Engineer: The target is a glutaredoxin domain-containing protein from Aquificaceae: MKFLLVTQEVCPRCDRAKKLLREVQREVPFEWEEVDMYEMLDTFTYLGIATTPVLLLEDEDEDYTEEHILFMGELPRKWRLKEIIESYIEKYAEPEREAV

The starting binder is an antibody Fv: VH: QVQLQQSGAELVKPGASVKLSCKASGYNFKQYYINWVRQRPEQGLEWIGWINSNNGKTQYNEKFKGKATLTTDTSSSTAYMQLSRLTSEDSAVYFCARSLGLTSLRYWGQGTLVTVSA VL: DIVMTQSPATLSVTPGDRVSLSCRASQSIDPDLHWYQQKSHESPRLLIKYATTLMSGIPSRFSGSGSGSDFTLSINSVEPEDVGVYYCQNSYTSVFTFGAGTKLELK

Structure prediction before any mutation:
């Protein structure tokens, strides 16, 4: 599973969000990728999103819903961001399956 | 359902070594850390160390450096702790517990009793 | 290492009492503080993570509070099943530490 940080150019909140995610990543093992808002315009329109940054749980089929949104706008302080990421990992990470 | 199943009780002589196991199931073993915690009779909890199941990186409580060695076998989803040069002070229950990195210990094994006696 | 000091060492209560258990860290760790309950002959059970977040399945009579270096676990109406030892644990650095525990017992 991987998270997406949707950003745009000239965005101080986006710059702070990237720094914060790198800090959290040193304490909690997760993967994330930066995506330009232009690449997500249809998704933003569909979900009614009008701000950046947006932290999303990646959907491999690009069928995004409100449940994929971890946070919009200014990310919270490190400890709360860590808690939110942990909650998504615990809820959506698939366990390794044993052979049937 | 996340489970940590620990190996059975050990009765050992002073000076010996023992290797305890903690078999994980119901989750992606490589995504989490395994922590080890000691509890001597009628005493509190002592954190021994953690191991990152993905890359084998460890951190130890200074008190246990040289005493405890943490390893994993990802193919069997099992964490191990070897305790060396055992003395009566090492007689205790040893727990394994899962954390998602540097966080709380959400899931615990049932504990393994180690008894060191002549 | 960060030292976690719990008080009191033992707390004797009557069912229905409101109780508070103290945990103090040797430096500010807010909110990287977690609370555990251990009943006799059982593994510890995570009650509260990050000082205030009640874990799923834990009765609502339990709550956590505090900031900086001072934290409190509260039980607003103690039940007989709450007998046990309560531990706080820090995860502020890569080296974790537990408090010595507070034993909750019935009068």
């Amino acid at each position: 599973m991987k998270f997406l940080l949707v950003t745009q150019e000239v965005c101080p909140r986006c710059d702070r969000a990237k720094k914060l995610l790198r800090e959290v990543q040193r304490e909690v093992p997760f993967e994330w990728e930066e995506v330009d808002m232009y690449e997500m315009l249809d998704t933003f329109t569909y979900l009614g999103i009008a701000t950046t940054p947006v932290l999303l749980l990646e959907d491999e089929d690009e069928d995004y819903t409100e449940e994929h949104i971890l946070f919009m706008g200014e990310l919270p302080r490190k400890w709360r961001l860590k808690e939110i990421i942990e909650s998504y990992i615990e809820k959506y990470a698939e366990p390794e399956r044993e052979a049937v | 359902q996340v489970q940590l199943q620990q190996s059975g009780a050990e009765l050992v002589k002073p000076g010996a070594s023992v290797k305890l196991s903690c078999k994980a199931s119901g989750y992606n073993f490589k995504q989490y850390y395994i922590n080890w915690v000691r509890q001597r009779p009628e005493q509190g909890l002592e954190w021994i160390g953690w191991i990152n199941s993905n890359n084998g990186k460890t951190q130890y409580n200074e008190k246990f450096k040289g005493k405890a060695t943490l390893t994993t076998d990802t193919s069997s989803s099992t964490a191990y702790m070897q305790l060396s040069r055992l003395t009566s002070e090492d007689s205790a229950v040893y727990f394994c517990a899962r954390s998602l990195g540097l966080t709380s210990l959400r899931y615990w094994g049932q504990g393994t009793l180690v008894t060191v006696s002549a | 290492d960060i030292v976690m000091t719990q008080s009191p060492a033992t707390l004797s209560v009557t069912p229905g009492d409101r109780v508070s258990l103290s945990c103090r860290a040797s430096q500010s760790i807010d909110p990287d503080l977690h609370w555990y309950q251990q009943k006799s002959h059982e593994s510890p059970r995570l009650l509260i993570k990050y000082a205030t977040t009640l874990m799923s399945g834990i009765p609502s009579r339990f709550s956590g509070s505090g900031s900086g270096s001072d934290f409190t676990l509260s039980i607003n109406s103690v039940e007989p099943e709450d007998v046990g030892v309560y531990y706080c644990q820090n995860s502020y650095t890569s080296v974790f530490t537990f408090g010595a525990g507070t034993k909750l017992e019935l009068k």

How does it sit?

Analyst: All structures and binding effects here are computed rather than measured, so they may be mistaken. H: and L: mark the heavy and light chains, each numbered sequentially, and unprefixed residues are the target's.

The site is largely helical and rich in glutamate. In CDR-H3, H:Leu100 rests against Val28, Pro29, Glu86 and Ile89, the H:Leu102 backbone hydrogen-bonds to Glu27 and Lys82, and H:Arg106 forms a salt bridge with Glu90. L:Asp32 pairs with Lys82, while L:Tyr50 lies across Trp79, Lys82, Glu83 and Glu86.

Engineer: What does L:Asp32 to Glu do in CDR-L1?

Analyst: It is predicted to be advantageous, and this mutant becomes the running best. The Lys82 salt bridge stays, and both L:Glu32 and L:Asp30 now pack against Trp79. That packing may outweigh the longer acid's approach to the like-charged Glu27.

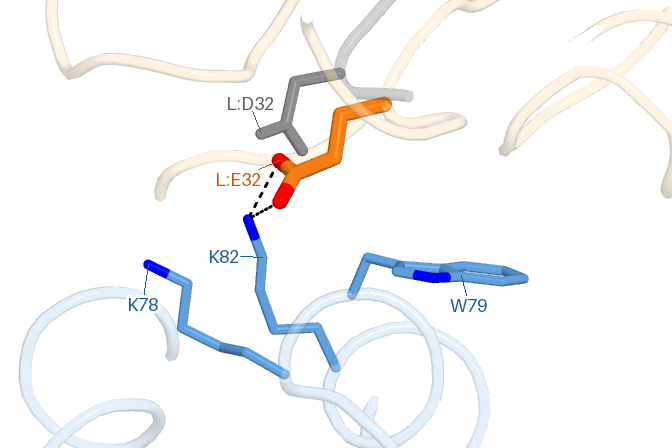
L:Asp32 (gray) to Glu (orange), with the target's Lys78, Trp79 and Lys82 in blue. Each close-up shows one of several predicted models, with close polar atoms joined by dashes; the discussion ignores those that don't recur across predictions.

Engineer: And H:Gly101 to Asn in CDR-H3?

Analyst: The predicted effect is strongly negative. Glycine only grazes Glu27 and Pro29, and with asparagine the binder has no reliable placement. There may be too little room for the side chain.

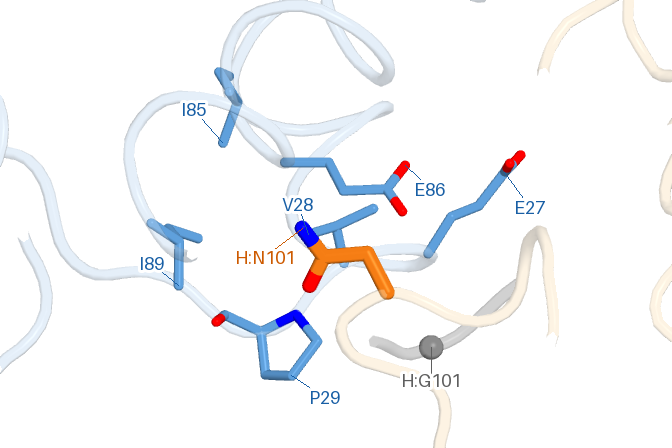
H:Gly101 to Asn, overlaid on the earlier pose, near Glu27, Val28, Pro29 and Glu86.

Engineer: What about L:Tyr50 to Val in CDR-L2?

Analyst: That is predicted to be severely damaging. Tyrosine packs against Trp79 and Glu83 and hydrogen-bonds to Glu86. Valine lacks both its reach and its hydroxyl, which may be why no convincing complex emerges.

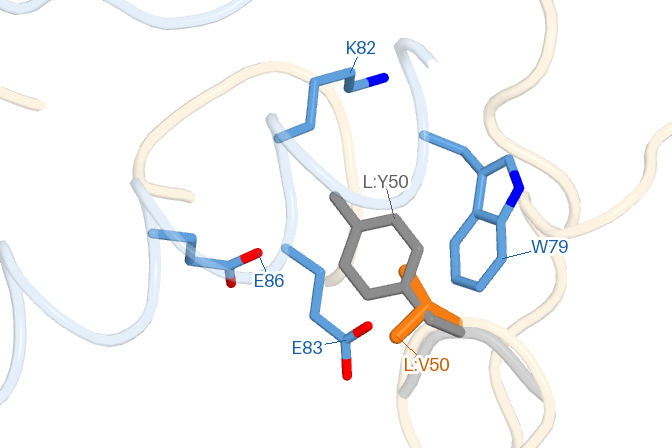
L:Tyr50 to Val, overlaid on the earlier pose, with Trp79, Lys82, Glu83 and Glu86.

Engineer: And L:Tyr50 to Thr?

Analyst: Again the predicted effect is strongly negative, and the placement is uncertain. Threonine has a hydroxyl but is as short as valine, suggesting that the ring's surface and length matter.

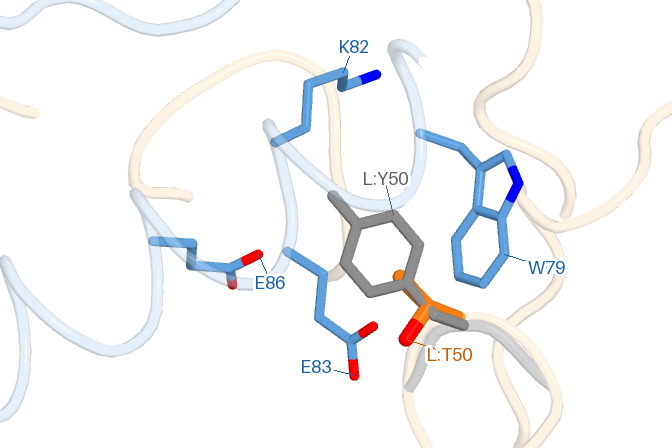
L:Tyr50 to Thr, overlaid on the earlier pose, with Trp79, Lys82, Glu83 and Glu86.

Engineer: How do H:Phe29 to Leu and H:Arg98 to Tyr fare together?

Analyst: They are predicted to be tolerated, leaving the running best unchanged. In CDR-H1, leucine brushes Glu96 where phenylalanine has no lasting contact, while tyrosine gives up arginine's faint touch on Glu90. H:Tyr27 meets Pro95, H:Gln31 meets Pro29 and L:Asp30 pairs with Arg77, all without net benefit.

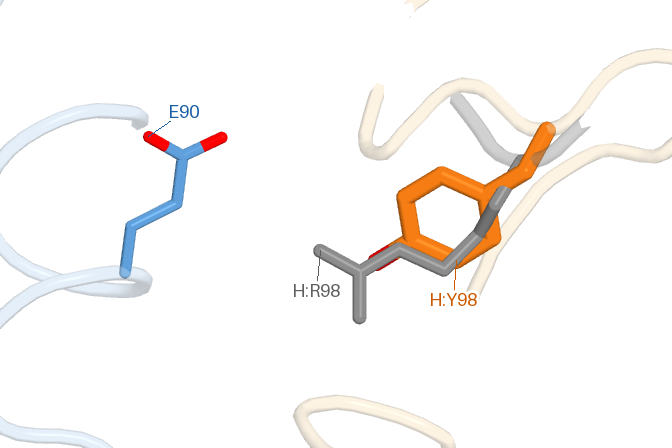
H:Arg98 to Tyr, shown with Glu90.

Engineer: What happens with H:Gly101 to Ala?

Analyst: It is predicted to be damaging. Alanine packs against Val28, and H:Tyr33 and L:Asp30 gain polar contacts, but the H:Leu102 backbone loses its bond to Lys82. Since asparagine fares worse still, this loop probably fits best with glycine.

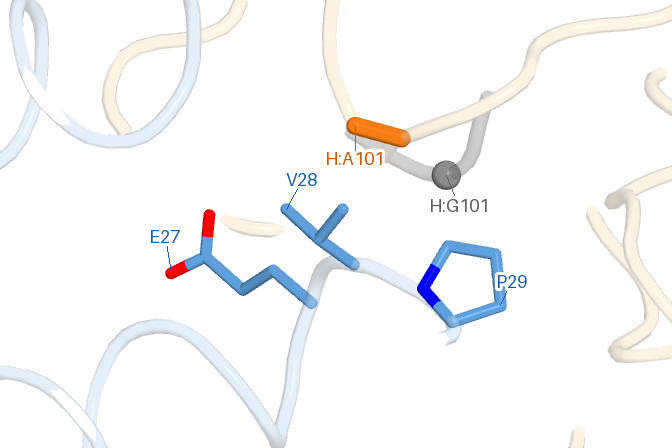
H:Gly101 to Ala, beside Glu27, Val28 and Pro29.

Engineer: And H:Arg98 to Lys with H:Arg106 to Val, both in CDR-H3?

Analyst: The predicted effect is negative. Glu90 loses its salt bridge to H:Arg106 and its slight contact with H:Arg98, the binder shifts, and H:Leu100 leaves Pro29. The lost bridge is a plausible cause, though neither mutation is isolated.

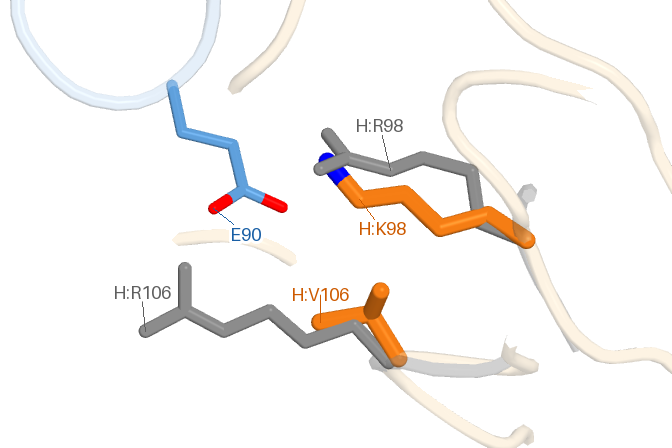
H:Arg106 to Val and H:Arg98 to Lys, with Glu90.

Engineer: What about the framework mutation L:Lys49 to Gln?

Analyst: This mutant is predicted to be very damaging. Lysine hydrogen-bonds to Ser87, whereas glutamine yields no dependable binding arrangement. Glutamine can also hydrogen-bond, so the missing positive charge beside an acidic helix may be the problem.

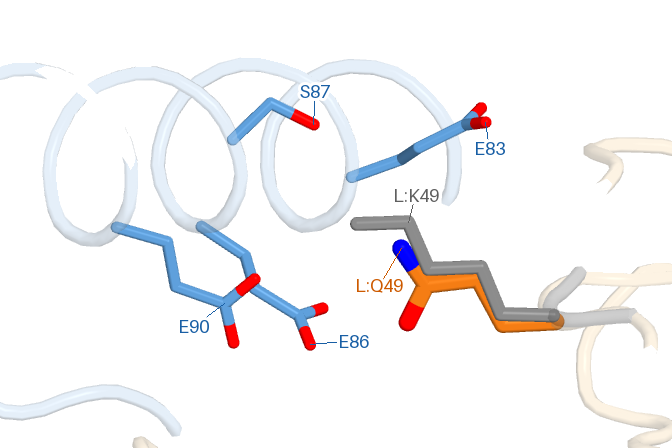
L:Lys49 to Gln, overlaid on the earlier pose, with Glu83, Glu86, Ser87 and Glu90.

Engineer: How about H:Arg106 to Asn with L:Glu32 to Asn?

Analyst: Their predicted effect is strongly negative. The charges that pair with Glu90 and Lys82 both disappear, and the binder cannot be placed with confidence. Either loss, or both, could be responsible.

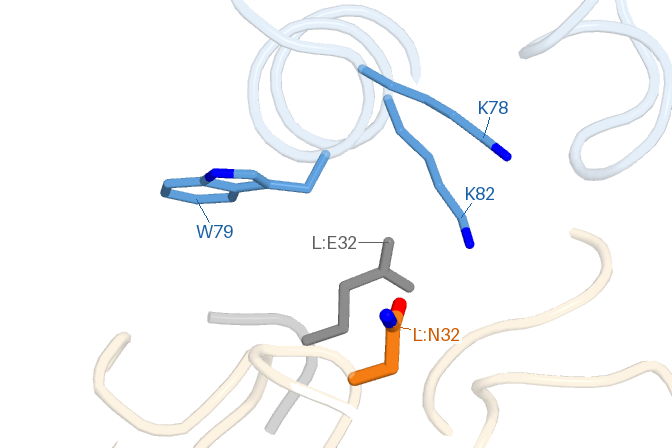
L:Glu32 to Asn, with Lys78, Trp79 and Lys82.

Engineer: And H:Leu102 to Ala with L:Glu32 to Tyr?

Analyst: The pair is predicted to be severely damaging, with no trustworthy pose. Alanine offers Glu27 less surface than leucine does, and tyrosine cannot form the salt bridge to Lys82. Their shares of the damage can't be separated.

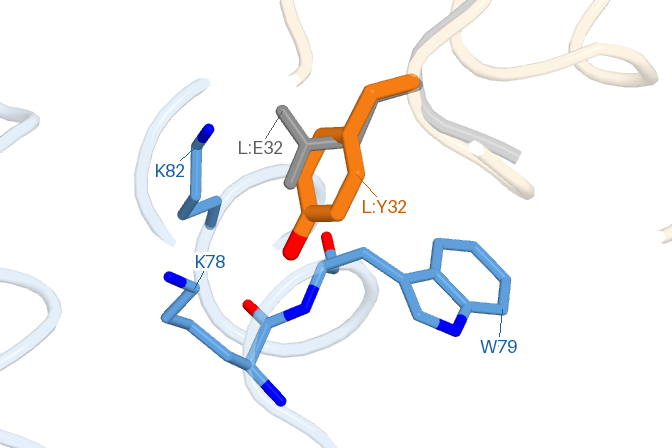
L:Glu32 to Tyr, overlaid on the earlier pose, with Lys78, Trp79 and Lys82.

Engineer: What comes of H:Tyr27 to Arg with H:Arg106 to Glu?

Analyst: The predicted effect is negative, and the binder sits differently. Position H:27, in CDR-H1, has no stable target contact either way. H:Glu106 loses the bridge to Glu90 and may repel it, although the other mutation could contribute.

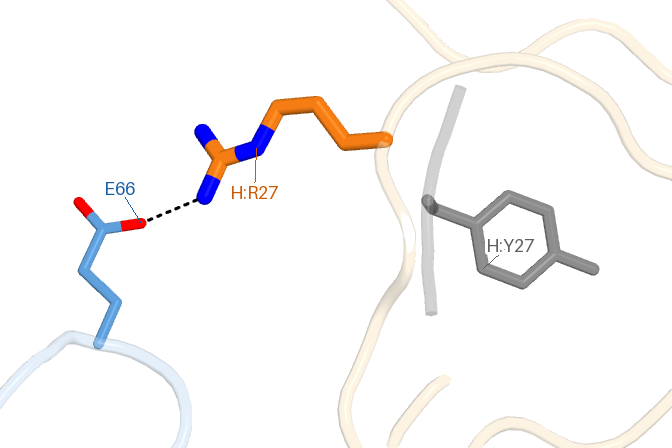
H:Tyr27 to Arg, with the old binder overlaid on the new pose and Glu66 drawn.

Engineer: What does L:Lys49 to Arg do?

Analyst: It is predicted to be highly advantageous and joins L:Glu32 in the running best. Arginine keeps the Ser87 hydrogen bond, packs against Glu86 and forms salt bridges with Glu86 and Glu90. L:Glu32 also settles against Lys82. Arginine's longer reach and broad charged tip probably engage acids that lysine misses and neutral glutamine cannot pair with.

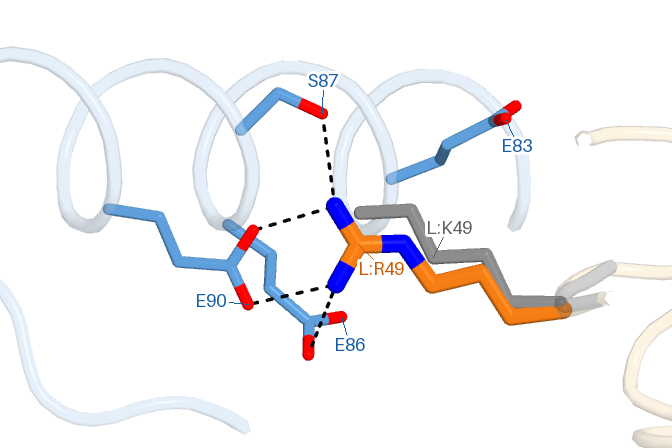
L:Lys49 to Arg, with Glu83, Glu86, Ser87 and Glu90.

Engineer: And H:Leu102 to Lys?

Analyst: The predicted effect is neutral, so leucine stays. Lysine lies against Glu27 as leucine does and keeps the hydrogen bonds to Glu27 and Lys82. These come from the binder's backbone, which may explain the tolerance.

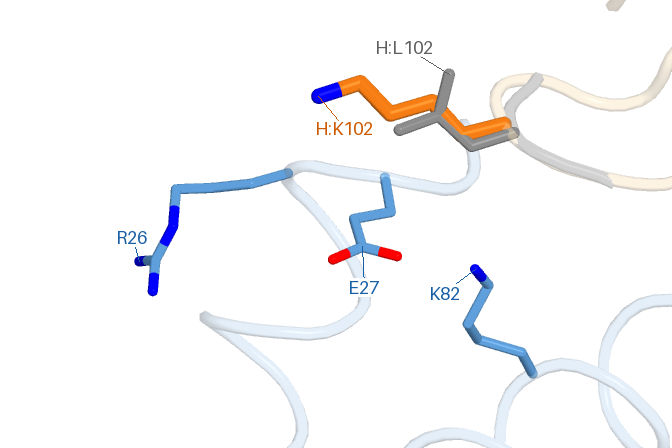
H:Leu102 to Lys, near Arg26, Glu27 and Lys82.

Engineer: How does H:Tyr27 to Leu fare?

Analyst: It is predicted to be damaging. Neither residue holds a steady target contact. Elsewhere H:Leu100 loses Val28, while H:Gln31, H:Thr103 and L:Asp30 gain interactions, so the contacts don't clearly explain the result.

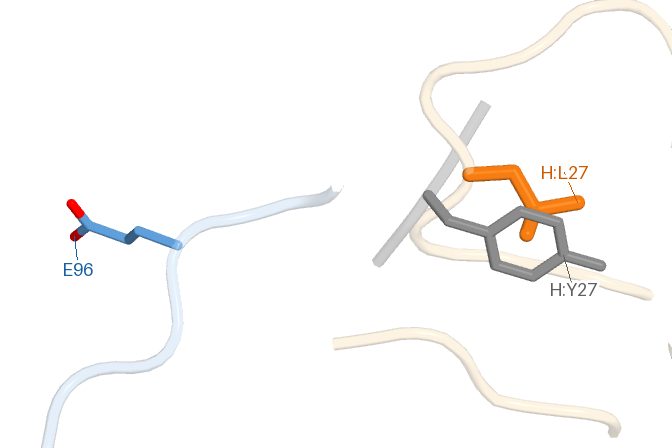
H:Tyr27 to Leu, shown with Glu96.

Engineer: What about H:Phe29 to Tyr with H:Leu102 to Trp?

Analyst: The predicted effect is positive, and both enter the running best. Position H:29 still has no lasting target contact, and tryptophan repeats leucine's backbone bonds and packing against Glu27. The contacts reveal no cause, and neither mutation can take the credit alone.

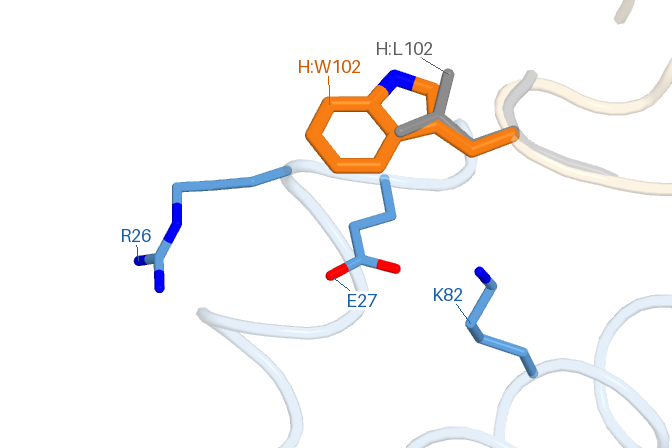
H:Leu102 to Trp, near Arg26, Glu27 and Lys82.

Engineer: And H:Trp102 to Phe?

Analyst: That is predicted to be tolerated, and the running best keeps tryptophan. Phenylalanine preserves the same contacts with Glu27 and Lys82, so tryptophan's larger ring seems unnecessary.

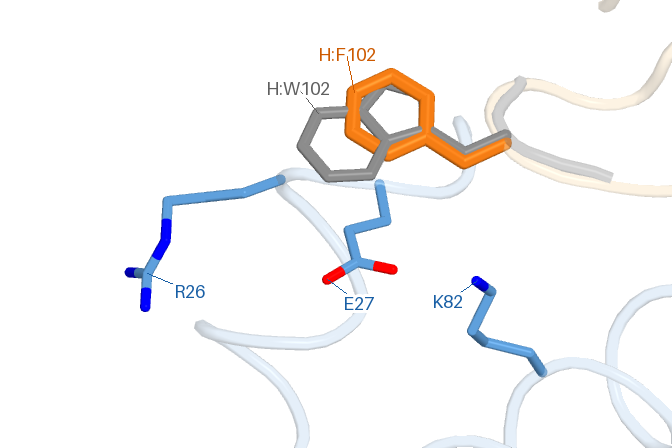
H:Trp102 to Phe, near Arg26, Glu27 and Lys82.

Engineer: What happens with H:Leu100 to Gly?

Analyst: The predicted effect is strongly negative. Leucine spans Val28 and Pro29 in a target loop and Glu86 and Ile89 on a helix, while glycine loses Ile89 and only skims the rest. H:Tyr32 picks up Ile89, but H:Gln31 loses its bond to Pro29, and CDR-L1 loses some packing on Trp79 and Lys82. Leucine likely anchors the wider interface.

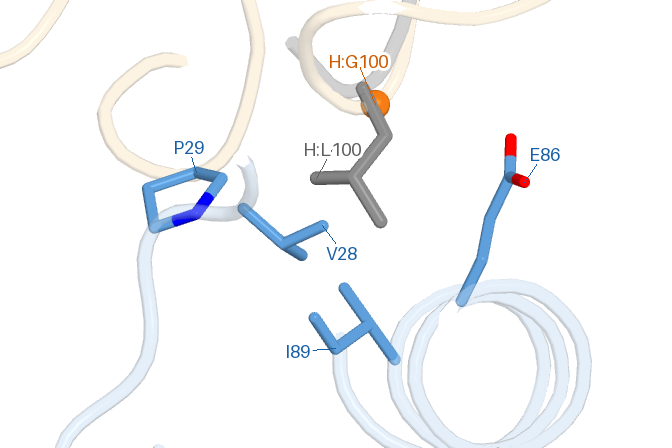
H:Leu100 to Gly, with Val28, Pro29, Glu86 and Ile89.

Engineer: Which design is best overall?

Analyst: The one carrying L:Asp32 to Glu, L:Lys49 to Arg, H:Phe29 to Tyr and H:Leu102 to Trp, whose combined predicted effect is strongly positive against the start: VH: QVQLQQSGAELVKPGASVKLSCKASGYNYKQYYINWVRQRPEQGLEWIGWINSNNGKTQYNEKFKGKATLTTDTSSSTAYMQLSRLTSEDSAVYFCARSLGWTSLRYWGQGTLVTVSA VL: DIVMTQSPATLSVTPGDRVSLSCRASQSIDPELHWYQQKSHESPRLLIRYATTLMSGIPSRFSGSGSGSDFTLSINSVEPEDVGVYYCQNSYTSVFTFGAGTKLELK

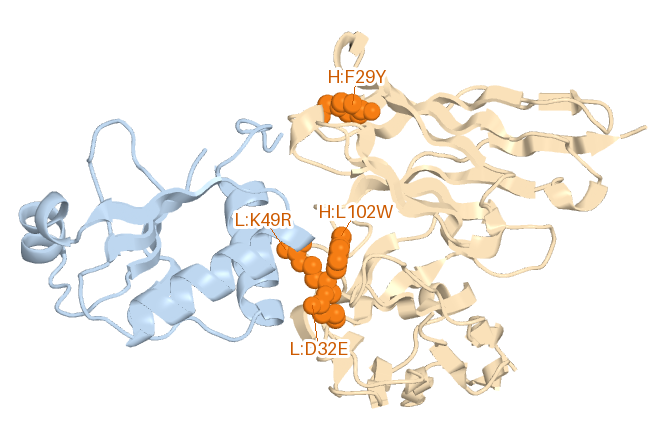
The final complex, with the target pale blue, the binder pale orange and the side chains changed from the start as orange spheres.

Engineer: What does this target want from a binder?

Analyst: The predictions favor positive charge facing the acidic helix, with arginine at L:49 for Glu86, Ser87 and Glu90. They probably favor arginine at H:106 too, though that evidence comes only from paired mutations. Lys82 suits an acid at L:32, preferably glutamate. For packing, they favor leucine at H:100, between the target's loop and helix, and tyrosine at L:50, reaching Trp79, Glu83 and Glu86. Position H:102 hydrogen-bonds through its backbone and accepts several large side chains.

They disfavor shrinking H:Leu100 or L:Tyr50, adding a side chain at H:Gly101, and removing the charge at L:49. Even H:Tyr27, with no steady target contact, is predicted to be better kept than replaced by leucine.